# Nanobody substitutions against a mycobacterial Ltp-like protein

The target is a putative host cell surface-exposed lipoprotein from Mycobacteriaceae that contains an Ltp-like helix-turn-helix region. The sequence used may represent just one domain.

Target sequence: MSPASQQNAVRKAQEYLAISAFSRSGLIGQLEYEGFSTADATFAVDSITVDWNEQAVEKAQEYLSISAFSPQGLVEQLEYEGFTPSQAAYGVSIAYQ

The binder is a 122-residue nanobody, numbered sequentially along its chain rather than by an antibody scheme.

Starting nanobody: QVQLQESGGGLVQAGGSLRLSCAASGTIISLNPAGWYRQAPGKERELVASIKISGRTNYADSVKGRFTISRDNAKNTVYLQMNSLKPEDTAVYYCAVLTMDPETGYYLYLYWGQGTQVTVSS

Here is the predicted structure of the unmutated complex.
Amino acid sequence: MSPASQQNAVRKAQEYLAISAFSRSGLIGQLEYEGFSTADATFAVDSITVDWNEQAVEKAQEYLSISAFSPQGLVEQLEYEGFTPSQAAYGVSIAYQ
Amino acid sequence: QVQLQESGGGLVQAGGSLRLSCAASGTIISLNPAGWYRQAPGKERELVASIKISGRTNYADSVKGRFTISRDNAKNTVYLQMNSLKPEDTAVYYCAVLTMDPETGYYLYLYWGQGTQVTVSS
């Protein structure tokens, strides 16, 4: 893997995070969709300091701004997005009124 | 097919104002995060402002207090009001929208406009 490919993966990950929230596995998958290897995508995401619990909060808030969810329904949606069960539960506990 | 068309760029004196517009088709602005990025010659593209689905906004420190992002959902358009412009704001400005790729229905893709040039003379 080349330094240029790793640097570009980091920049692309930062572009995604600047505009929206992602789970760790979702962001890795997003970089793979862009054409980065799994190794470069994983390296890039793990090299950026990210609070994945806060990402879950932000994603939960996005969902609540466009639709009504039960607390359990929102937890399930966050898990579908790739958040761990604990991250999803945390995100909903903060975002849900 | 998602398409973004920027307009409103141009040449302006320092201290002046410009309003950039980004008309979207193939996606609904109110249901997707949007933002403005800029790239000066020889520099990396950087976020200038973003607006979340909720309406919450974020700004780069260098533009905070001078620039305002907004949207008009009826016109499916995102705006960037740029006040107190400085020569350092000279760049190509790009509109971006993060939305679902219609072919996969699974992954998000960051769609970009063509860019509009903003030049601030001293």
């Amino acid at each position: 893997m080349s330094p240029a490919s790793q640097q570009n993966a980091v920049r692309k990950a930062q572009e995604y995070l600047a505009i929206s929230a992602f789970s760790r596995s979702g962001l890795i998958g997003q970089l793979e969709y862009e054409g980065f290897s799994t190794a470069d995508a994983t390296f890039a995401v793990d090299s950026i300091t990210v609070d994945w619990n806060e990402q879950a909060v932000e994603k939960a808030q996005e969902y609540l701004s466009i639709s009504a969810f039960s607390p359990q329904g929102l937890v399930e949606q966050l898990e579908y997005e790739g958040f761990t069960p604990s991250q999803a539960a945390y995100g909903v506990s903060i975002a849900y009124q | 097919q998602v398409q973004l068309q920027e307009s409103g760029g141009g040449l302006v004196q320092a201290g002046g104002s410009l309003r950039l517009s980004c008309a979207a088709s193939g996606t609904i602005i109110s249901l997707n995060p949007a933002g403005w990025y800029r790239q000066a010659p020889g520099k990396e593209r950087e976020l200038v402002a973003s607006i979340k689905i909720s309406g919450r906004t974020n700004y780069a420190d260098s533009v905070k207090g001078r620039f305002t992002i907004s949207r008009d959902n009826a016109k499916n358009t995102v705006y960037l009001q740029m006040n107190s412009l400085k020569p350092e704001d000279t760049a190509v400005y790009y509109c971006a929208v993060l939305t679902m790729d219609p072919e996969t229905g699974y992954y998000l893709y960051l769609y970009w406009g063509q860019g509009t040039q903003v030049t601030v003379s001293s």

The site is mostly helical, with a short loop, and mixes nonpolar, aromatic and charged side chains. Initially, the nanobody's CDR3 loop lies against target Y16, I19, F22 and Y33, CDR2 reaches E58 and Q61, CDR1 touches I19, S20 and I66, and the framework meets R11, E15 and A18.

All structures and binding effects here are model predictions, and experiments might show otherwise. Each variant is built on the current lead, the best design so far. Substitutions always belong to the binder, and the residues they contact belong to the target.

## G35S and S54F

What happens with G35S in CDR1 and S54F in CDR2?

Result: Predicted affinity is essentially unchanged, so the starting design remains the lead. Position 35 only grazes target I19 either way. The phenylalanine rests against Q61, where the serine merely brushed S65, but binder Y37 and R45 lose their polar links to E15. These gains and losses may cancel.

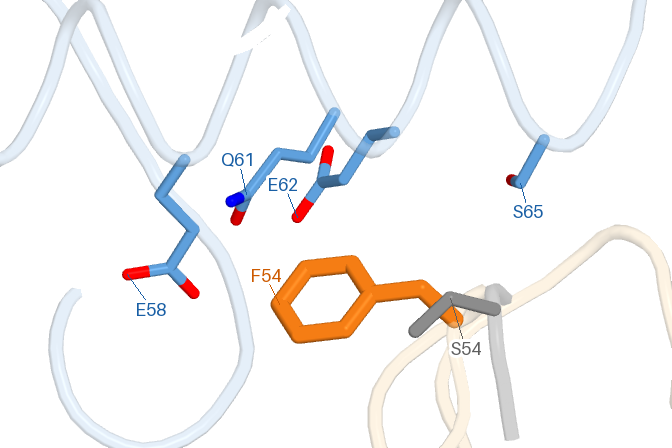
S54F near target E58, Q61, E62 and S65, with the old side chain gray, the new one orange and target residues blue. Throughout, dashed lines are the polar contacts of just the one model drawn; only those that persist from model to model count as bonds in the text.

## I53V and L110E

How does the design respond to I53V in CDR2 and L110E in CDR3?

Result: Predicted affinity rises, and both substitutions are carried forward. Binder 110 trades nonpolar contact with target I19 for a salt bridge to K12, although it also sits near the like charge of E34. The smaller V53 settles against E62. The pose shifts, letting binder K52 hydrogen-bond to the L17 backbone. The new charge pair is a plausible contributor, but its effect is not isolated.

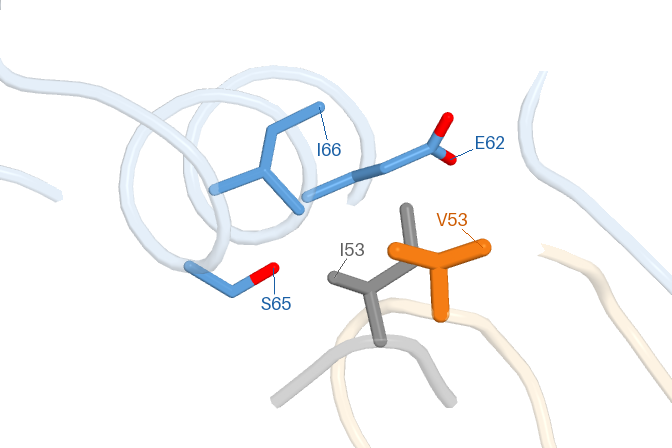
I53V beside target E62, S65 and I66.

## S54A, R56P, Y107N and L108A

What follows from S54A and R56P in CDR2, with Y107N and L108A in CDR3?

Result: The set is predicted to be damaging and is dropped. No reliable pose emerges, so the new contacts are unknown. In the current lead, binder R56 forms salt bridges with target E54 and E58, Y107 lies among Y16, S20, F22 and Q30, and L108 meets Y33. Removing that charge and shrinking both CDR3 side chains may strip support from both loops.

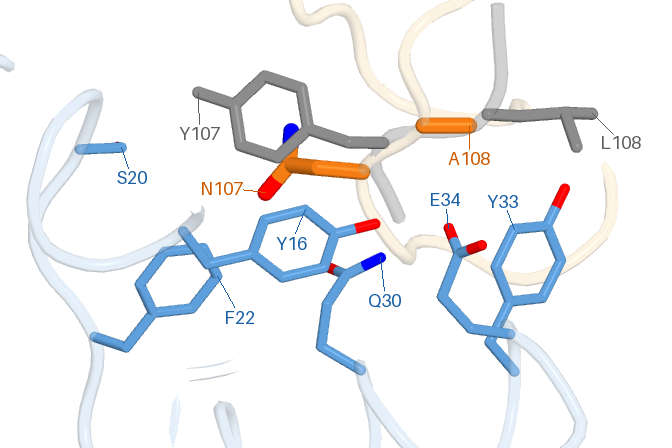
Y107N and L108A with target Y16, S20, F22, Q30, Y33 and E34.

## S50A and S54G

Does replacing CDR2 serines through S50A and S54G matter?

Result: The pair is predicted to be tolerated, with no clear gain, and the lead stays. Alanine cannot make the serine's hydrogen bond to the target A18 backbone, and glycine keeps only glancing contact with Q61, E62 and S65. Neither serine appears essential here.

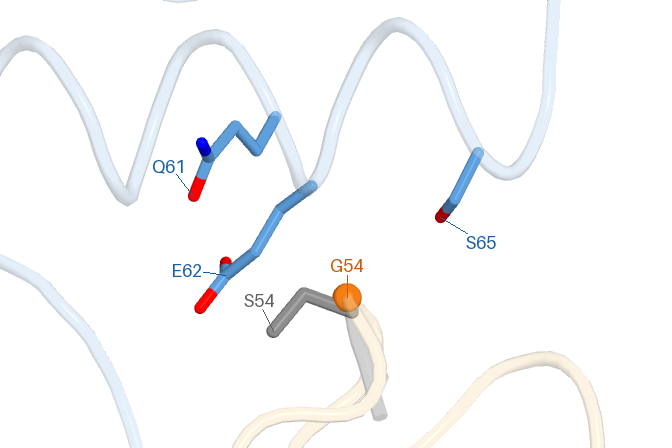
S54G near target Q61, E62 and S65.

## L98Y and Y106L

What if CDR3 takes L98Y and Y106L?

Result: The modelled interface improves, making this the current lead. Y98 keeps the contact with target I19 but loses Y16, while L106 keeps Q30 and Y33 but loses G29. Elsewhere, binder N58 meets A18 and the E103 backbone hydrogen-bonds to Y80. Since neither substituted residue gains a partner, the benefit may come from how the loop settles.

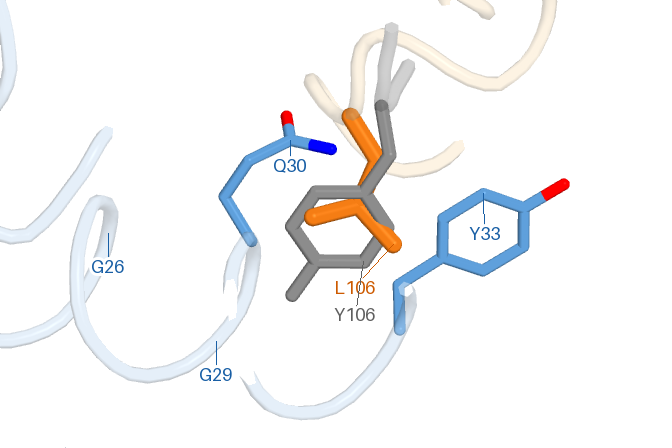
Y106L alongside target G26, G29, Q30 and Y33.

## Y98K and L106V

How do Y98K and L106V fare at the same CDR3 positions?

Result: Predicted affinity is lower, and neither is kept. Both residues retain their target partners, I19 for position 98 and Q30 and Y33 for 106, but the binder's E103 backbone bond to Y80 disappears. A charged lysine may be a poor neighbor for nonpolar I19, or the shorter valine may fit less well.

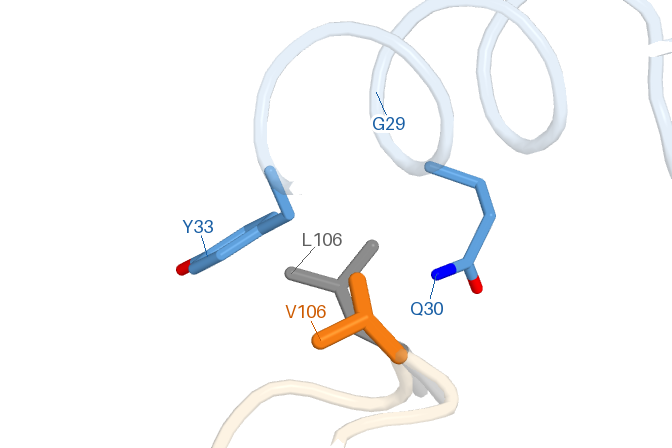
L106V alongside target G29, Q30 and Y33.

## K52R and Y98L

What comes of K52R in CDR2 together with Y98L in CDR3?

Result: Predicted affinity falls sharply, so the lead is retained. Arginine preserves the lysine's salt bridge to target E58 and its bond to the L17 backbone, though not its contact with A18. L98 touches Y16 as well as I19. These modest changes do not explain so large a decline.

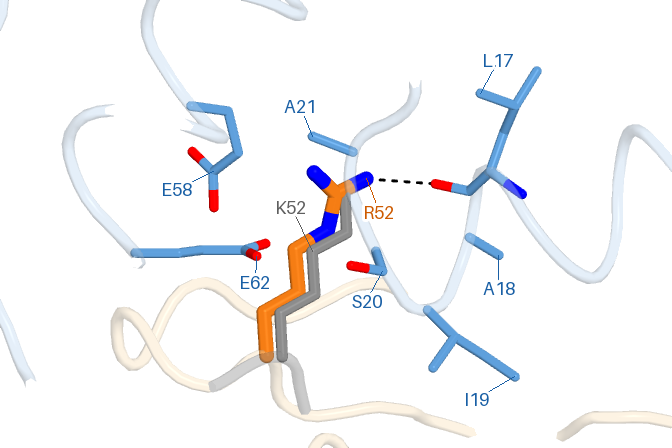
K52R with target L17 through A21, E58 and E62.

## A34S and Y109R

What is the effect of A34S in CDR1 and Y109R in CDR3?

Result: Predicted affinity is much higher, and this variant becomes the current lead. Neither old residue consistently touches the target, nor does S34, and R109 only skims Y33. However, the pose shifts: binder D101 hydrogen-bonds to Y33, Y98 reaches Y16 and E44 lies against R11, while L106 leaves Q30 and Y33. The gain therefore seems indirect, arising from how the nanobody sits.

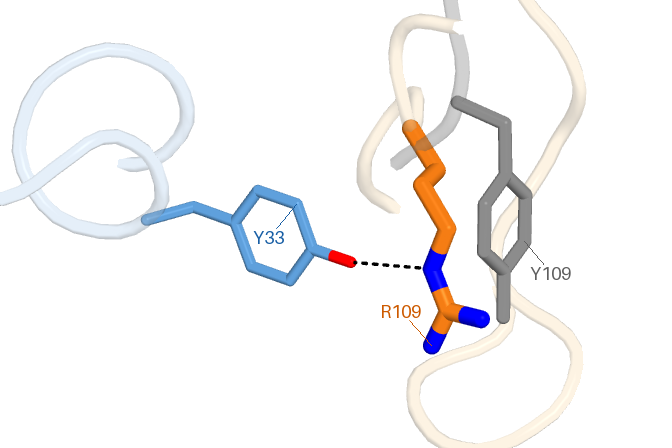
Y109R next to target Y33.

## Y107V and L108M

Do Y107V and L108M suit the middle of CDR3?

Result: The modelled interface deteriorates, and both are discarded. The neighbors roughly exchange partners as the pose moves. Position 107 leaves target G29 and Y33 for Y16, and 108 leaves Y16 for Y33, while the backbone bond to Q30 passes from 108 to 107. The rearrangement also separates binder Y98 from Y16 and E44 from its close fit against R11, which may explain the cost.

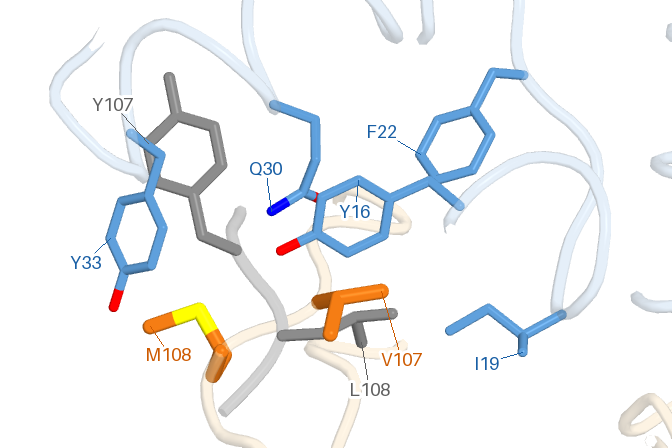
Y107V and L108M near target Y16, I19, F22, Q30 and Y33, with the old binder overlaid on the new pose.

## S50F and S54K

How does CDR2 handle the larger side chains of S50F and S54K?

Result: Predicted affinity falls, leaving the lead in place. F50 gives up the hydrogen bond to the target A18 backbone and leans on I19, while K54 gains a hydrogen bond to Q61. Binder R56 loses its salt bridge to E58, and N58 loses contact with A18. Because alanine at 50 was tolerated, added bulk is a likelier problem than the missing hydroxyl.

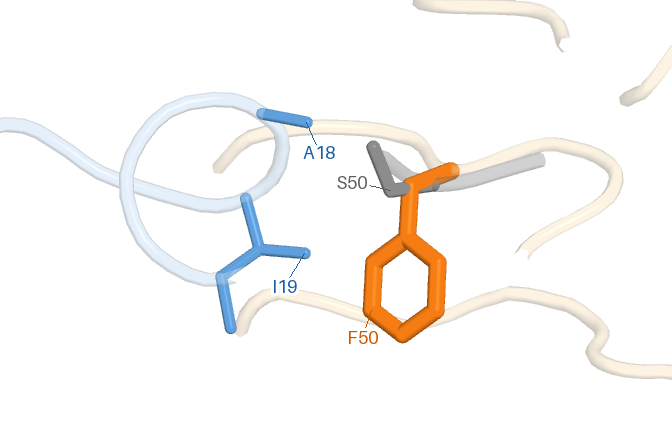
S50F beside target A18 and I19.

## K52L and L106Y

What do K52L in CDR2 and L106Y in CDR3 bring?

Result: Together they are predicted to be damaging, and the lead does not change. L52 still touches target I19 and S20 but cannot make the lysine's polar links to L17 and E58. Y106 stays against Y80 and adds a hydrogen bond to the E81 backbone. That extra bond does not secure a better design, and either substitution could be responsible.

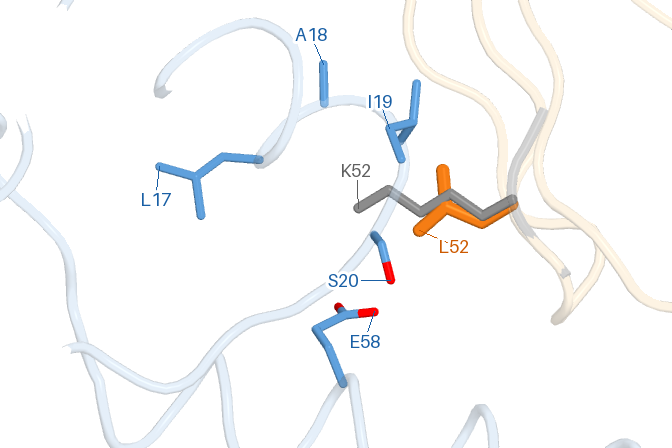
K52L with target L17 through S20 and E58.

## G105I and E110W

What happens when CDR3 receives G105I and E110W?

Result: The modelled interface deteriorates markedly, so neither is adopted. W110 forfeits the salt bridge to target K12 and a hydrogen bond to Y16, offering only faint contact in return. Binder Y98 also loses Y16. Position 105 just brushes Y80 either way. The lost charge pair is a likely cause, though replacing glycine could also strain the loop.

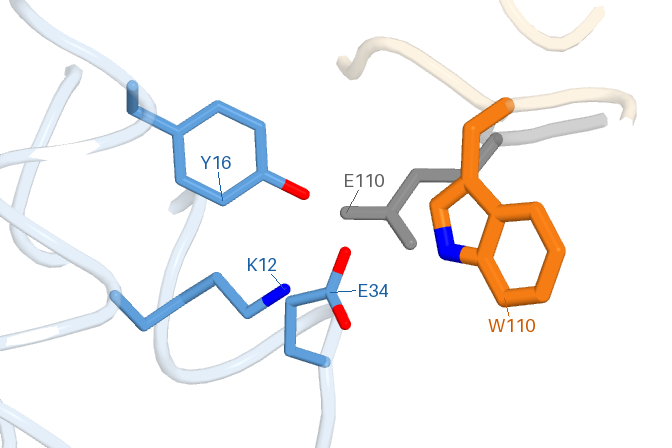
E110W among target K12, Y16 and E34.

## L31I, K52M, S54T and Y107Q

How do L31I in CDR1, K52M and S54T in CDR2, and Y107Q in CDR3 work together?

Result: The combination is predicted to be advantageous and becomes the current lead. I31 maintains contact with target I66, T54 rests against Q61 and E62, and Q107 keeps Q30 and Y33. M52 touches I19 and S20 without the lysine's links to L17 and E58, so those links are dispensable here. Flexible methionine may fit this spot better than branched leucine, but no single substitution can take the credit.

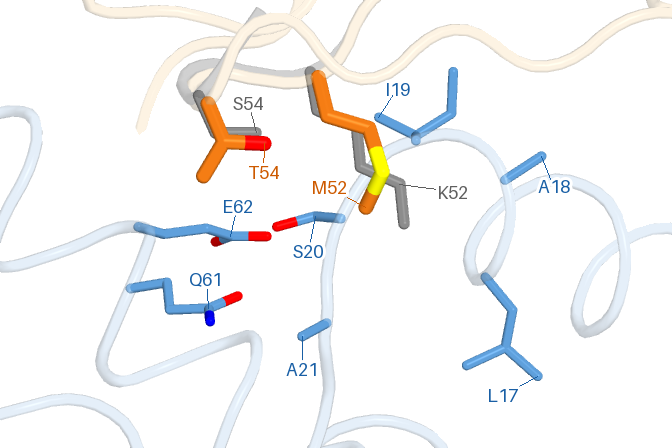
K52M and S54T with target L17 through A21, Q61 and E62.

## D101E and L108Y

Does lengthening CDR3 side chains with D101E and L108Y make a difference?

Result: Predicted affinity holds about level, and the lead is kept. E101 hydrogen-bonds to target Y33 just as the aspartate does. Y108 retains Y16 and the backbone bond to Q30, while also reaching F22 and hydrogen-bonding to S20. Binder R56 loses its bond to Q61. There seems to be room for a ring at 108, though the extra contacts bring no net benefit in this pair.

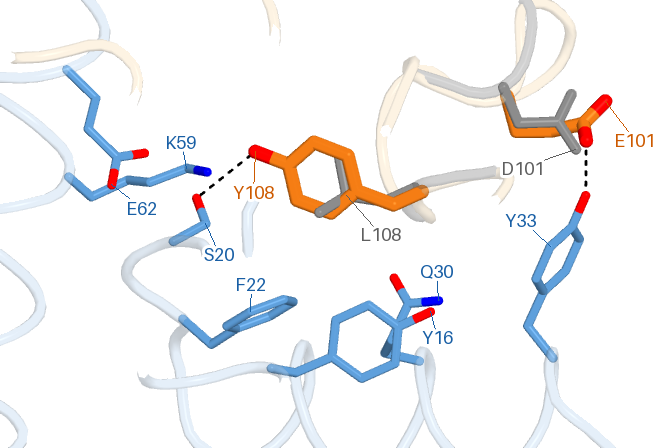
L108Y and D101E with target Y16, S20, F22, Q30, Y33, K59 and E62.

## S50I, T54I, T104I and E110D

What results from S50I and T54I in CDR2, with T104I and E110D in CDR3?

Result: Predicted affinity is far lower, and the set is rejected. The isoleucines at 50, 54 and 104 touch target I19, Q61 and Y33 respectively, but hydrogen bonds to A18 and Y80 vanish. D110 loses the salt bridge to K12 while remaining near E34. Aspartate may be too short to collect the attraction while still paying for the repulsion, although the other changes could share the blame.

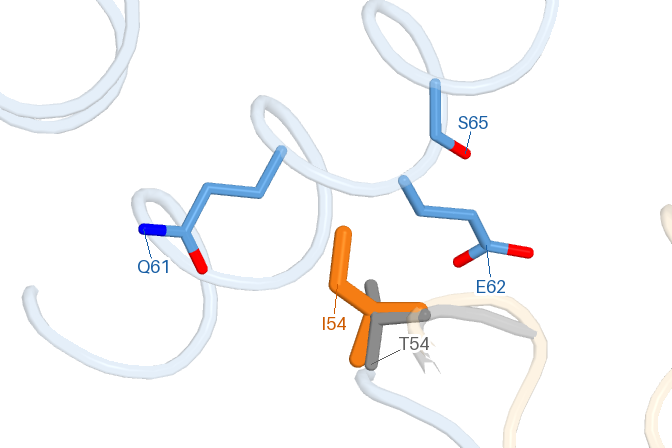
T54I near target Q61, E62 and S65.

## M52S, V53I, Y98L and E110L

What if M52S in CDR2 accompanies V53I, Y98L and E110L, which restore starting residues?

Result: The variant is predicted to be severely damaging and is set aside. Its placement on the target is too uncertain to read contacts from. In the current lead, M52 and Y98 both cover target I19, V53 touches I66, and E110 pairs with K12. Reducing that nonpolar cover while removing the charge plausibly weakens the interface in several places.

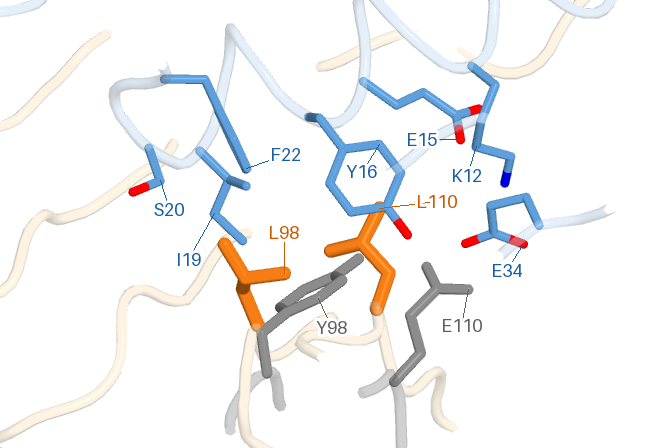
Y98L and E110L with target K12, E15, Y16, I19, S20, F22 and E34.

## L106S and L108V

How does CDR3 respond to the smaller side chains of L106S and L108V?

Result: Predicted affinity drops steeply, and both leucines stay. S106 loses the leucine's contact with target Y80 and E81 and finds no lasting replacement. V108 preserves both the Y16 contact and the backbone bond to Q30. This points toward lost nonpolar surface at 106, without clearing the valine.

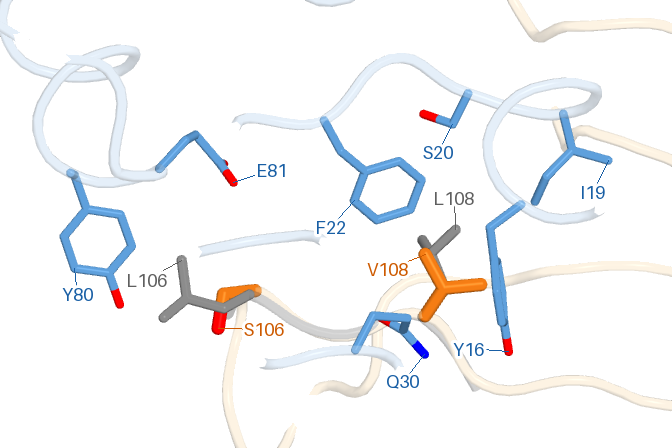
L108V and L106S with target Y16, I19, S20, F22, Q30, Y80 and E81.

## M52Q and Q107Y

What do M52Q in CDR2 and Q107Y in CDR3 do?

Result: The modelled interface deteriorates, so the lead stands. Q52 hydrogen-bonds to the target A18 backbone and keeps I19 but leaves S20. Y107 adds G29 to its contacts with Q30 and Y33. Meanwhile, binder I31 parts from I66 and R109 from Y33, losses that may outweigh the additions.

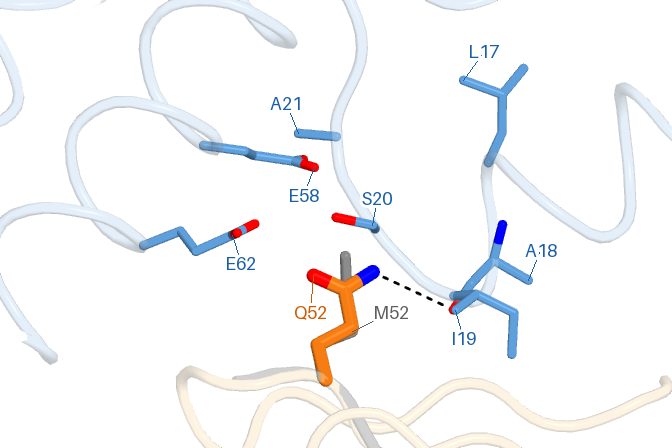
M52Q with target L17 through A21, E58 and E62.

## M52H and E110N

How does the design fare with M52H in CDR2 and E110N in CDR3?

Result: Predicted affinity is much lower, and neither is carried forward. H52 keeps target I19 and S20, adding contact with A18 and a bond to the S20 backbone. Neutral N110 escapes the like charge of E34 but loses K12 and has no stable partner. Binder R56 also loses its bond to Q61. As with the other replacements of E110, the missing salt bridge is a likely cause.

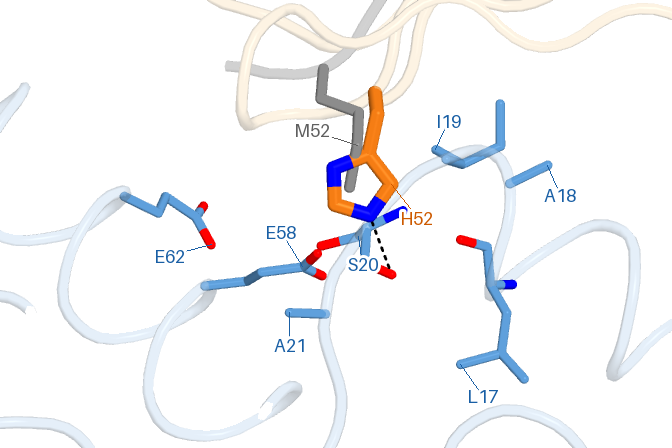
M52H with target L17 through A21, E58 and E62.

## What this target wants from a binder

The best design overall carries L31I, A34S, K52M, I53V, S54T, L98Y, Y106L, Y107Q, Y109R and L110E. Its predicted affinity is far higher than that of the start, and its interface is modelled with confidence.

Final nanobody: QVQLQESGGGLVQAGGSLRLSCAASGTIISINPSGWYRQAPGKERELVASIMVTGRTNYADSVKGRFTISRDNAKNTVYLQMNSLKPEDTAVYYCAVYTMDPETGLQLREYWGQGTQVTVSS

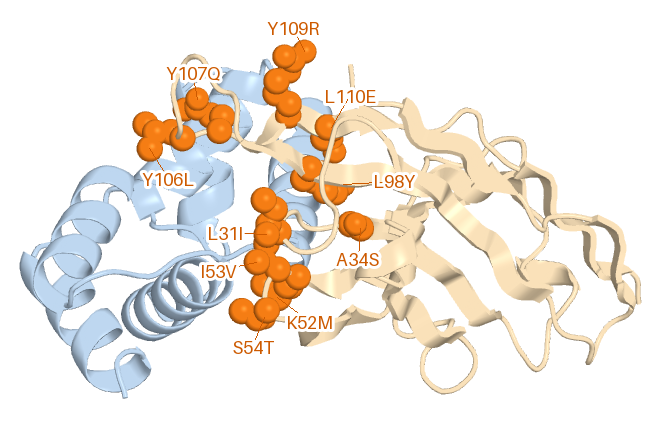
The final complex, with the target pale blue, the binder pale orange and side chains that differ from the start as orange spheres.

The predictions favor nonpolar cover over target Y16 and I19, supplied by binder Y98, M52 and L108, with tyrosine also tolerated at 108. They favor leucine at 106, against target Y80 and E81, while binder I31 and V53 cover I66. Around target Y33 they favor an acid at 101, alongside Q107 and R109.

Among charged contacts, the clearest pattern is glutamate at binder 110, which reaches target K12. Every variant replacing it has much lower predicted affinity, even with aspartate, though each also contains other substitutions. The final model further pairs binder R56 with target E58 and binder E44 with target R11.

The predictions favor keeping position 50 small, whereas 54 accepts varied sizes. They argue against replacing Y98 with leucine or lysine, shrinking L106 and L108, or exchanging M52 for serine, glutamine or histidine. Because substitutions were always combined, these preferences remain inferences. An extra hydrogen bond is no guarantee of a predicted gain, and residues with little direct contact may matter by changing the pose.